# Designing a minibinder against a bacterial DUF3052 protein

The target is a bacterial DUF3052 domain-containing protein.

Target sequence: MSAIFKKLNLKHESAVLVLNAPASFEPELAALAGPQILRRLDEANSPEFVLAFVTRLTEVEALSAQLLGRLEGDAKLWFAYPKQSSKRLSCDFHRDTGWQALAAAGFESVRMVAIDEDWSALRFRKSAYVKTAKA

Starting binder sequence: SEEEIERRRKRRQARESELIDMYNEIYDKREETVKIINEKAENGESYSNELAILKELEEMKAAIEEEFRELDRQDEADQKLLRQ

Predicted complex (target, then binder):
């Protein structure tokens, strides 16, 4: 298993949906064995593992509107975004405040991974899967 | 100088790695604590200490997010210096 996908907690999923992958990530996808790699939303009805690369807040908002209602159960959802320290890439939102669309849809951030020197990824889960049995 | 800016950028990258590790450790502890709460609730046991732990973990997560914002502000300030 690729070291990056191990960090992203890929386990038994038979397919991964990868959206907007940069050229720098394509070698990681070429090296990934096992799951089917899907590249478009229309290829997956109910994806169990999603990795979406974004650089603009409008992309986060558009993907949230198109994708979050399709996620069933405790699907693994990662948004990858440029690091502020990247010399090559810019990001028009901050890593801790750009996710209001996900929060409104009942998702909360749970883990972070450094993919490489230019990209970080943040995992989101439905709050129902992180709540206690009793409040 | 450009050398000072690069030294600061490297220090921020190292700190960012530490913050990412802490962010994930907080979540791991949160999952552990939720599991204990669910077990205690199933057994009719009190879990007020665990609820206090969850509150502390949320405060720690917020502190880490604030430190990420500070690193981002410092990086933006250095990028402006390079453009001048």

All structures and binding outcomes here are computed from modelled complexes, not measured.

## Candidate 1

The variant combining Glu16 to Asp, Asn24 to Gly, Tyr47 to Phe and Asp75 to Leu is predicted to be far less able to bind. Binder Asp16 keeps the salt bridge to target Arg95, but Gly24 loses the hydrogen bond to the target's Met112 backbone and most of the packing against its Arg111. Glycine also tends to destabilize helices, making it a plausible, though unisolated, cause. The starting design remains the current lead.

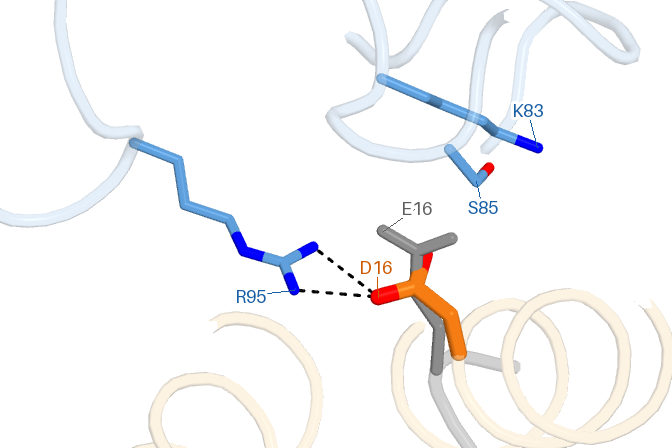
Glu16 to Asp near target Lys83, Ser85 and Arg95, with the old side chain gray, the new one orange and target residues blue. Here and below, any dashes link polar atoms that lie close in one sampled model; the text goes by what most predictions agree on, which may be fewer bonds.

## Candidate 2

The binder is altered by Arg9 to Tyr, Glu16 to Trp, Tyr23 to Ala and Asn38 to Gln, and its predicted grip loosens greatly. No reliable complex emerges, so the new contacts are unknown. Tryptophan cannot replace Glu16's salt bridge to target Arg95, which may contribute.

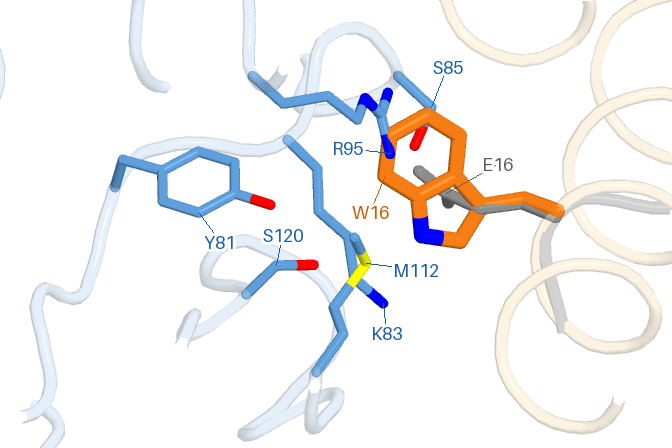
Glu16 to Trp, overlaid on the earlier pose, near target Tyr81, Arg95 and Met112.

## Candidate 3

As for Glu6 to Arg, Tyr27 to Arg, Asp28 to Leu and Arg69 to Tyr, the binder ends up with far worse predicted binding, and its placement is uncertain. The mutations remove salt-bridge partners of target Lys87, Arg111 and Asp96. They also put positive charge where the binder meets target Lys87, Arg111 and Arg125, so repulsion is likely.

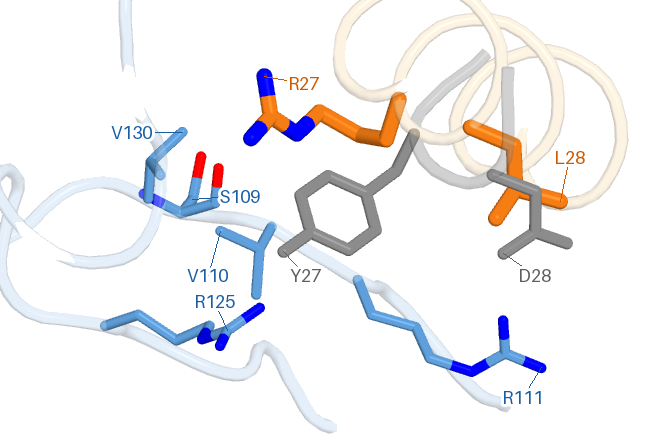
Tyr27 to Arg and Asp28 to Leu, with target Val110, Arg111 and Arg125.

## Candidate 4

For this binder, combining Asn24 to Val, Val34 to Ala, Leu54 to Met and Glu65 to Asn severely hinders predicted binding. Without a dependable pose, the cause is conjecture: valine's side chain cannot hydrogen-bond to the target's Met112 backbone as Asn24 does, and alanine offers target Thr132 less surface.

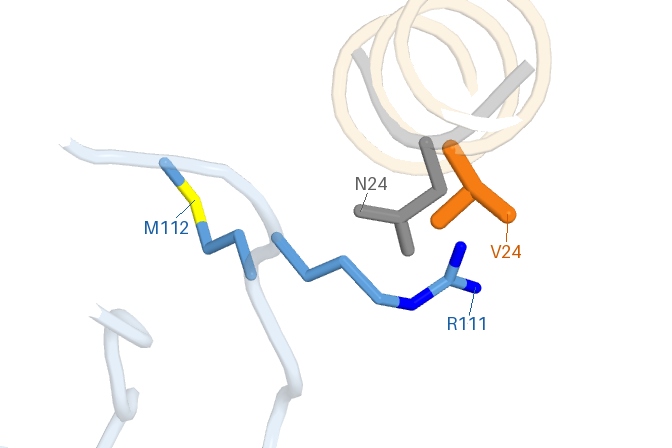
Asn24 to Val, overlaid on the earlier pose, beside target Arg111 and Met112.

## Candidate 5

With Glu65 to Lys, modelled binding drops. One might expect lysine to pair with target Asp96, but it only grazes the residue that the glutamate rests against. Elsewhere, binder Glu16 and Phe68 lose their hold on target Arg95, suggesting that the charge reversal disturbs the neighbouring patch.

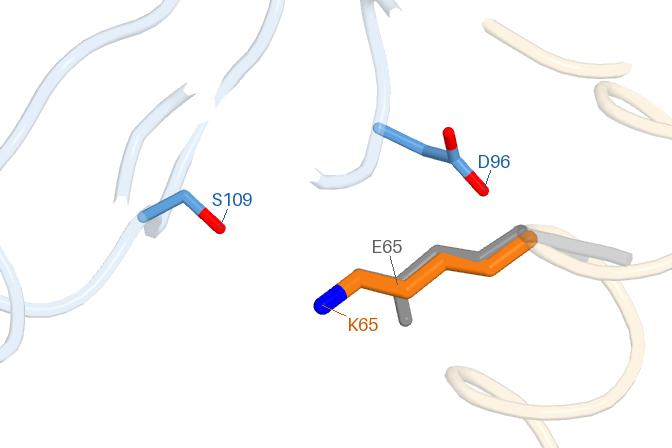
Glu65 to Lys, with target Asp96 and Ser109.

## Candidate 6

The Ile37 to Arg mutation is expected to leave the binder less able to bind. Isoleucine sits against target Thr132, whereas arginine merely brushes the target's Thr132 to Lys134 stretch, and binder Tyr47 loses its packing there too. A compact hydrophobic side chain seems to suit this loop better.

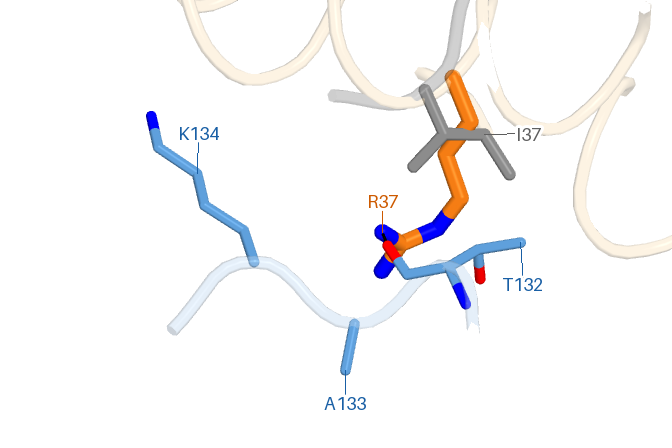
Ile37 to Arg beside target Thr132, Ala133 and Lys134.

## Candidate 7

The binder takes on Glu16 to Ser, Tyr23 to Pro, Tyr27 to Glu and Phe68 to Leu, and its computed grip is much looser. The complex cannot be modelled with confidence. Proline probably distorts the first helix, and the aromatic rings that cover target Arg95, Val110, Arg111 and Met112 are gone.

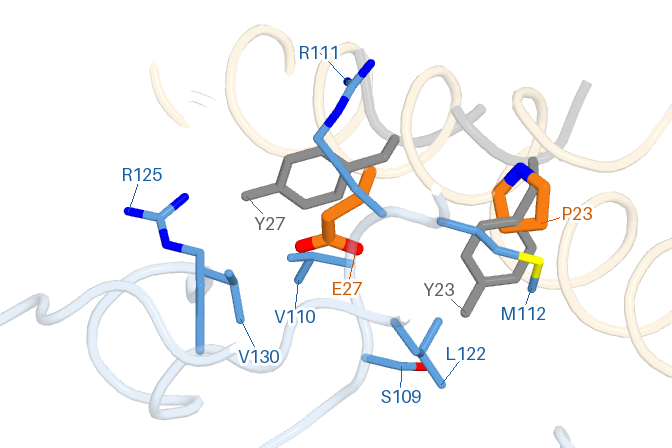
Tyr23 to Pro and Tyr27 to Glu, overlaid on the earlier pose, with target Ser109, Arg111, Met112 and Arg125.

## Candidate 8

For this binder, Gln79 to Lys helps predicted binding. Glutamine, late in the second helix, hardly reaches target Gln84. The longer lysine hydrogen-bonds to the backbone of target Gln84 and Ser86, while binder Glu76 gains a hydrogen bond to that same Gln84. An ammonium group suits exposed loop carbonyls and probably anchors this end of the helix. This candidate becomes the current lead.

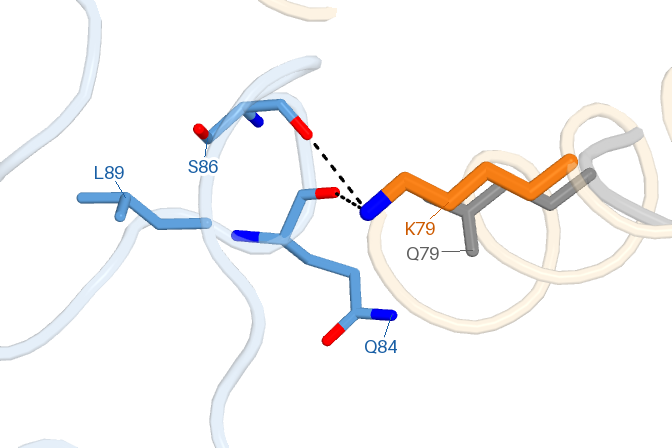
Gln79 to Lys, with target Gln84, Ser86 and Leu89.

## Candidate 9

For the new lead, Val34 to Leu hinders predicted binding. Leucine extends the packing from target Thr132 to its neighbours Lys131 and Ala133. However, binder Arg30 shifts from target Val130 to Lys131, and binder Glu31 loses its salt bridge to target Arg125. The extra bulk appears to cost more nearby than it gains locally.

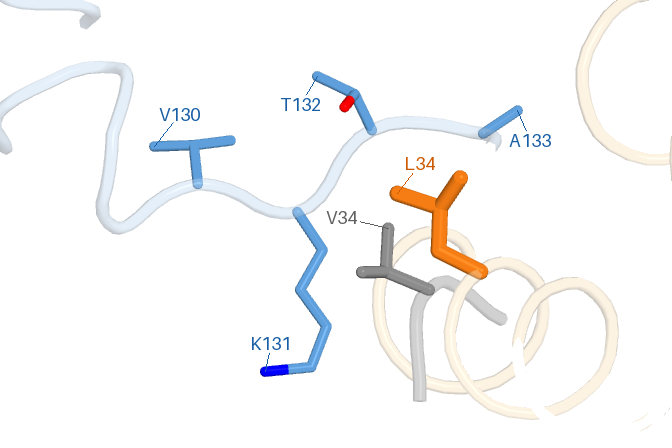
Val34 to Leu, with target Val130, Lys131, Thr132 and Ala133.

## Candidate 10

With Asn38 to His, binding falls in the model. The hydrogen bond moves from the target's Ala133 backbone to that of Thr132, and binder Ile37 stops packing against that threonine. Asparagine's geometry may hold the loop in a better position.

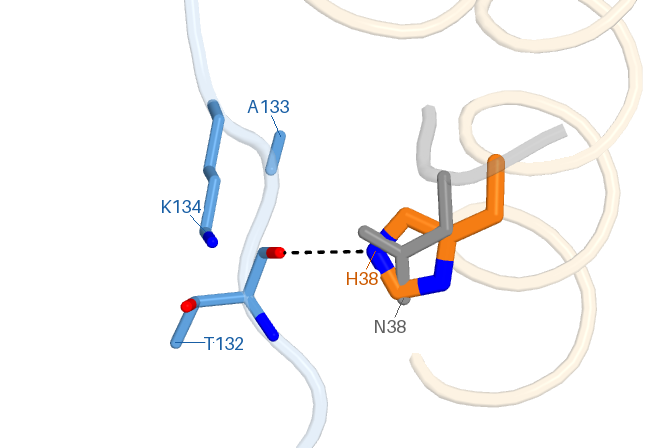
Asn38 to His near target Thr132, Ala133 and Lys134.

## Candidate 11

The variant carrying Tyr27 to Phe, Ile37 to Leu, Asn38 to Met and Glu65 to Arg is predicted to bind less well. Binder Phe27 still lies against target Val110 and Val130, but loses the hydrogen bond to target Arg125 and the packing with target Arg111. Binder Leu37 and Met38 make no lasting contact with the loop their predecessors hold. Any of these losses could matter.

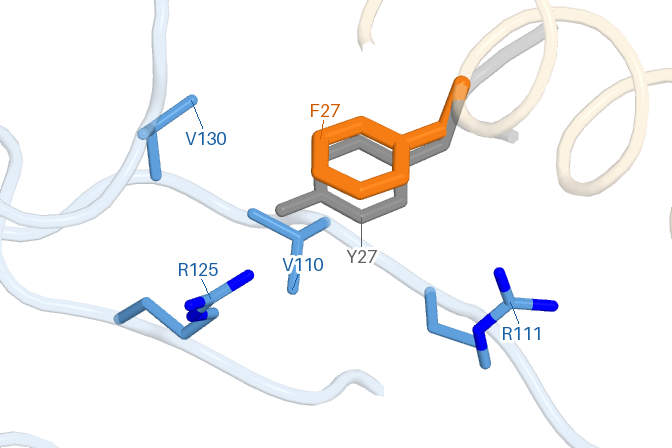
Tyr27 to Phe among target Val110, Arg111, Arg125 and Val130.

## Candidate 12

The binder is altered by Glu6 to Ala, Tyr47 to Phe, Arg69 to Gly and Asp72 to His, and its predicted grip weakens sharply. The salt bridges from binder positions 6, 69 and 72 to target Lys87, Asp96 and Arg95, respectively, disappear. New packing of His72 against target His94 and Phe47 against target Ala135 seems a poor substitute for matched charges.

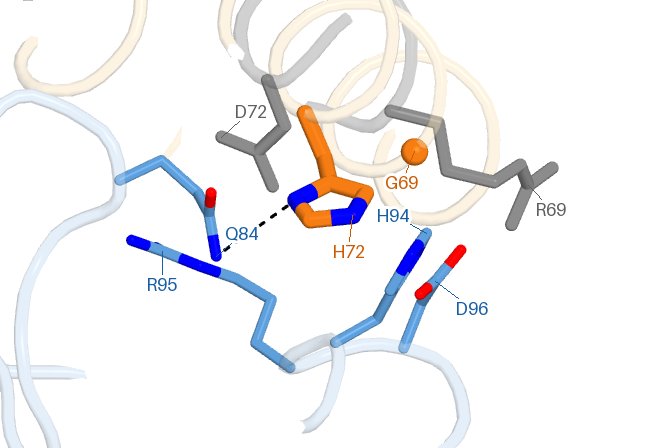
Asp72 to His and Arg69 to Gly, with target Gln84, His94, Arg95 and Asp96.

## Candidate 13

As for Lys79 to Ser, the binder ends up binding far worse in the prediction. The hydrogen bonds to the target's Gln84 and Ser86 backbone vanish, as does the one from binder Glu76. Serine is presumably too short, which supports the reading of Lys79 as an anchor.

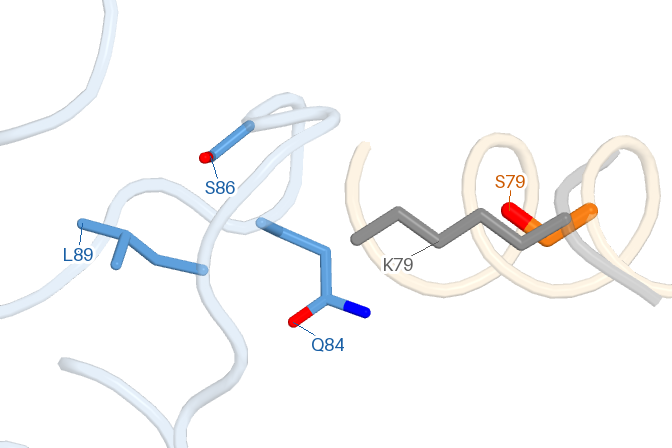
Lys79 to Ser, with target Gln84, Ser86 and Leu89.

## Candidate 14

For this binder, Lys35 to Ala is predicted to be roughly neutral. That fits a position where neither side chain consistently touches the target. The current lead stays as it is, with Gln79 to Lys its only mutation.

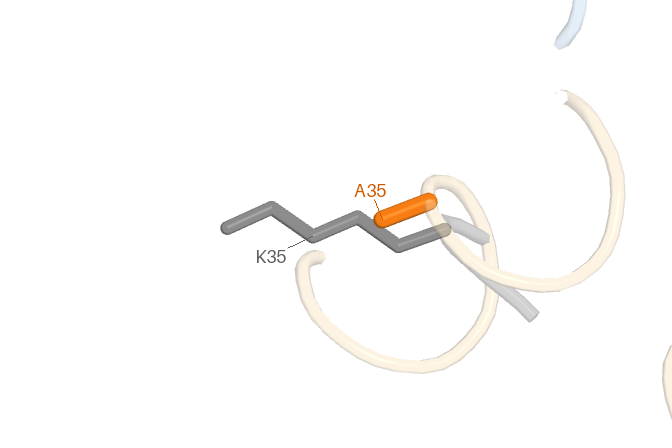
Lys35 to Ala, with no target residue close enough to draw.

## Candidate 15

With Glu16 to Tyr, Asn24 to Phe, Phe68 to Gln and Asp72 to Tyr, modelled binding drops steeply, and no trustworthy pose remains. In the current lead, Glu16, Phe68 and Asp72 surround target Arg95, while Asn24 and Phe68 engage target Met112. Replacing them together probably dismantles both patches.

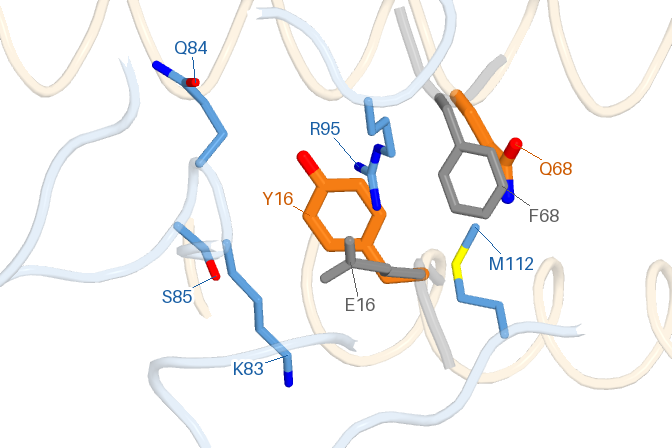
Glu16 to Tyr and Phe68 to Gln, overlaid on the earlier pose, near target Gln84, Arg95 and Met112.

## Candidate 16

The variant with Glu16 to Asp, Tyr23 to Leu, Lys35 to Ala and Gly44 to Ala is predicted to be better able to bind, and becomes the current lead. Binder Asp16 preserves the salt bridge to target Arg95. Leu23 keeps the packing against target Met112 but gives up tyrosine's other contacts. Binder Tyr27 takes over the hydrogen bond to target Ser109, releasing its own to target Arg125. Neither alanine makes steady contact with the target.

With contacts both lost and gained, the improvement has no clear explanation. Lys35 to Ala is about neutral alone, and none of the other mutations is isolated.

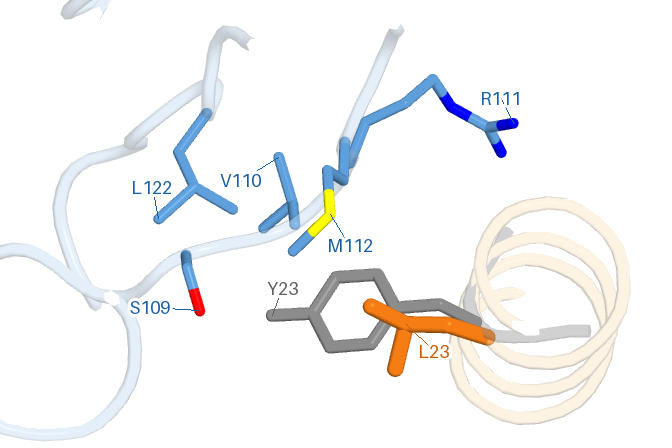
Tyr23 to Leu, with target Ser109, Arg111, Met112 and Leu122.

## What this target wants from a binder

The best design is candidate 16, which carries Glu16 to Asp, Tyr23 to Leu, Lys35 to Ala, Gly44 to Ala and Gln79 to Lys. It is predicted to bind far better than the starting design, with a confidently modelled interface.

Final binder sequence: SEEEIERRRKRRQARDSELIDMLNEIYDKREETVAIINEKAENAESYSNELAILKELEEMKAAIEEEFRELDRQDEADKKLLRQ

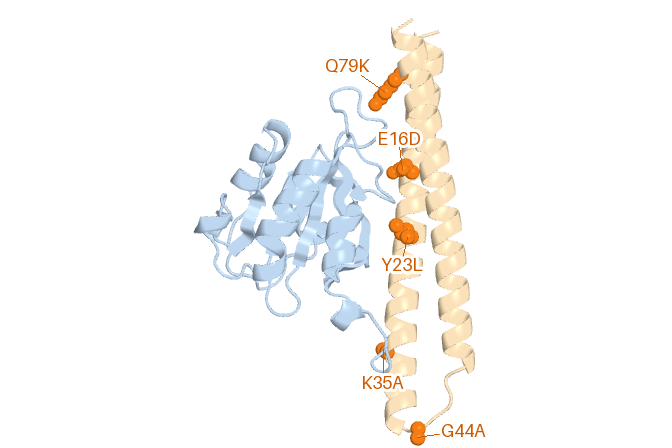
The final complex, with the target pale blue, the binder pale orange and side chains that differ from the start as orange spheres.

The predictions favor matched charges along both helices. Binder Glu6 meets target Lys87, Asp16 and Asp72 meet target Arg95, Asp28 meets target Arg111, Glu31 meets target Arg125, and Arg69 meets target Asp96. In the middle, they favor hydrophobic Ile20, Leu23 and Phe68 around target Met112, with Asn24 bonding to its backbone and Tyr27 offering both a ring and a hydroxyl. Most of these roles are inferred from contacts and grouped mutations.

The evidence from single mutations is clearest at the target's loops. The predictions favor a long, positive hydrogen-bond donor at binder position 79, and Val34, Ile37 and Asn38 against target Thr132 and Ala133. They disfavor larger side chains at those last positions, a short one at 79 and lysine at 65. Less directly, they argue against removing salt bridges or placing glycine or proline within the binding helices.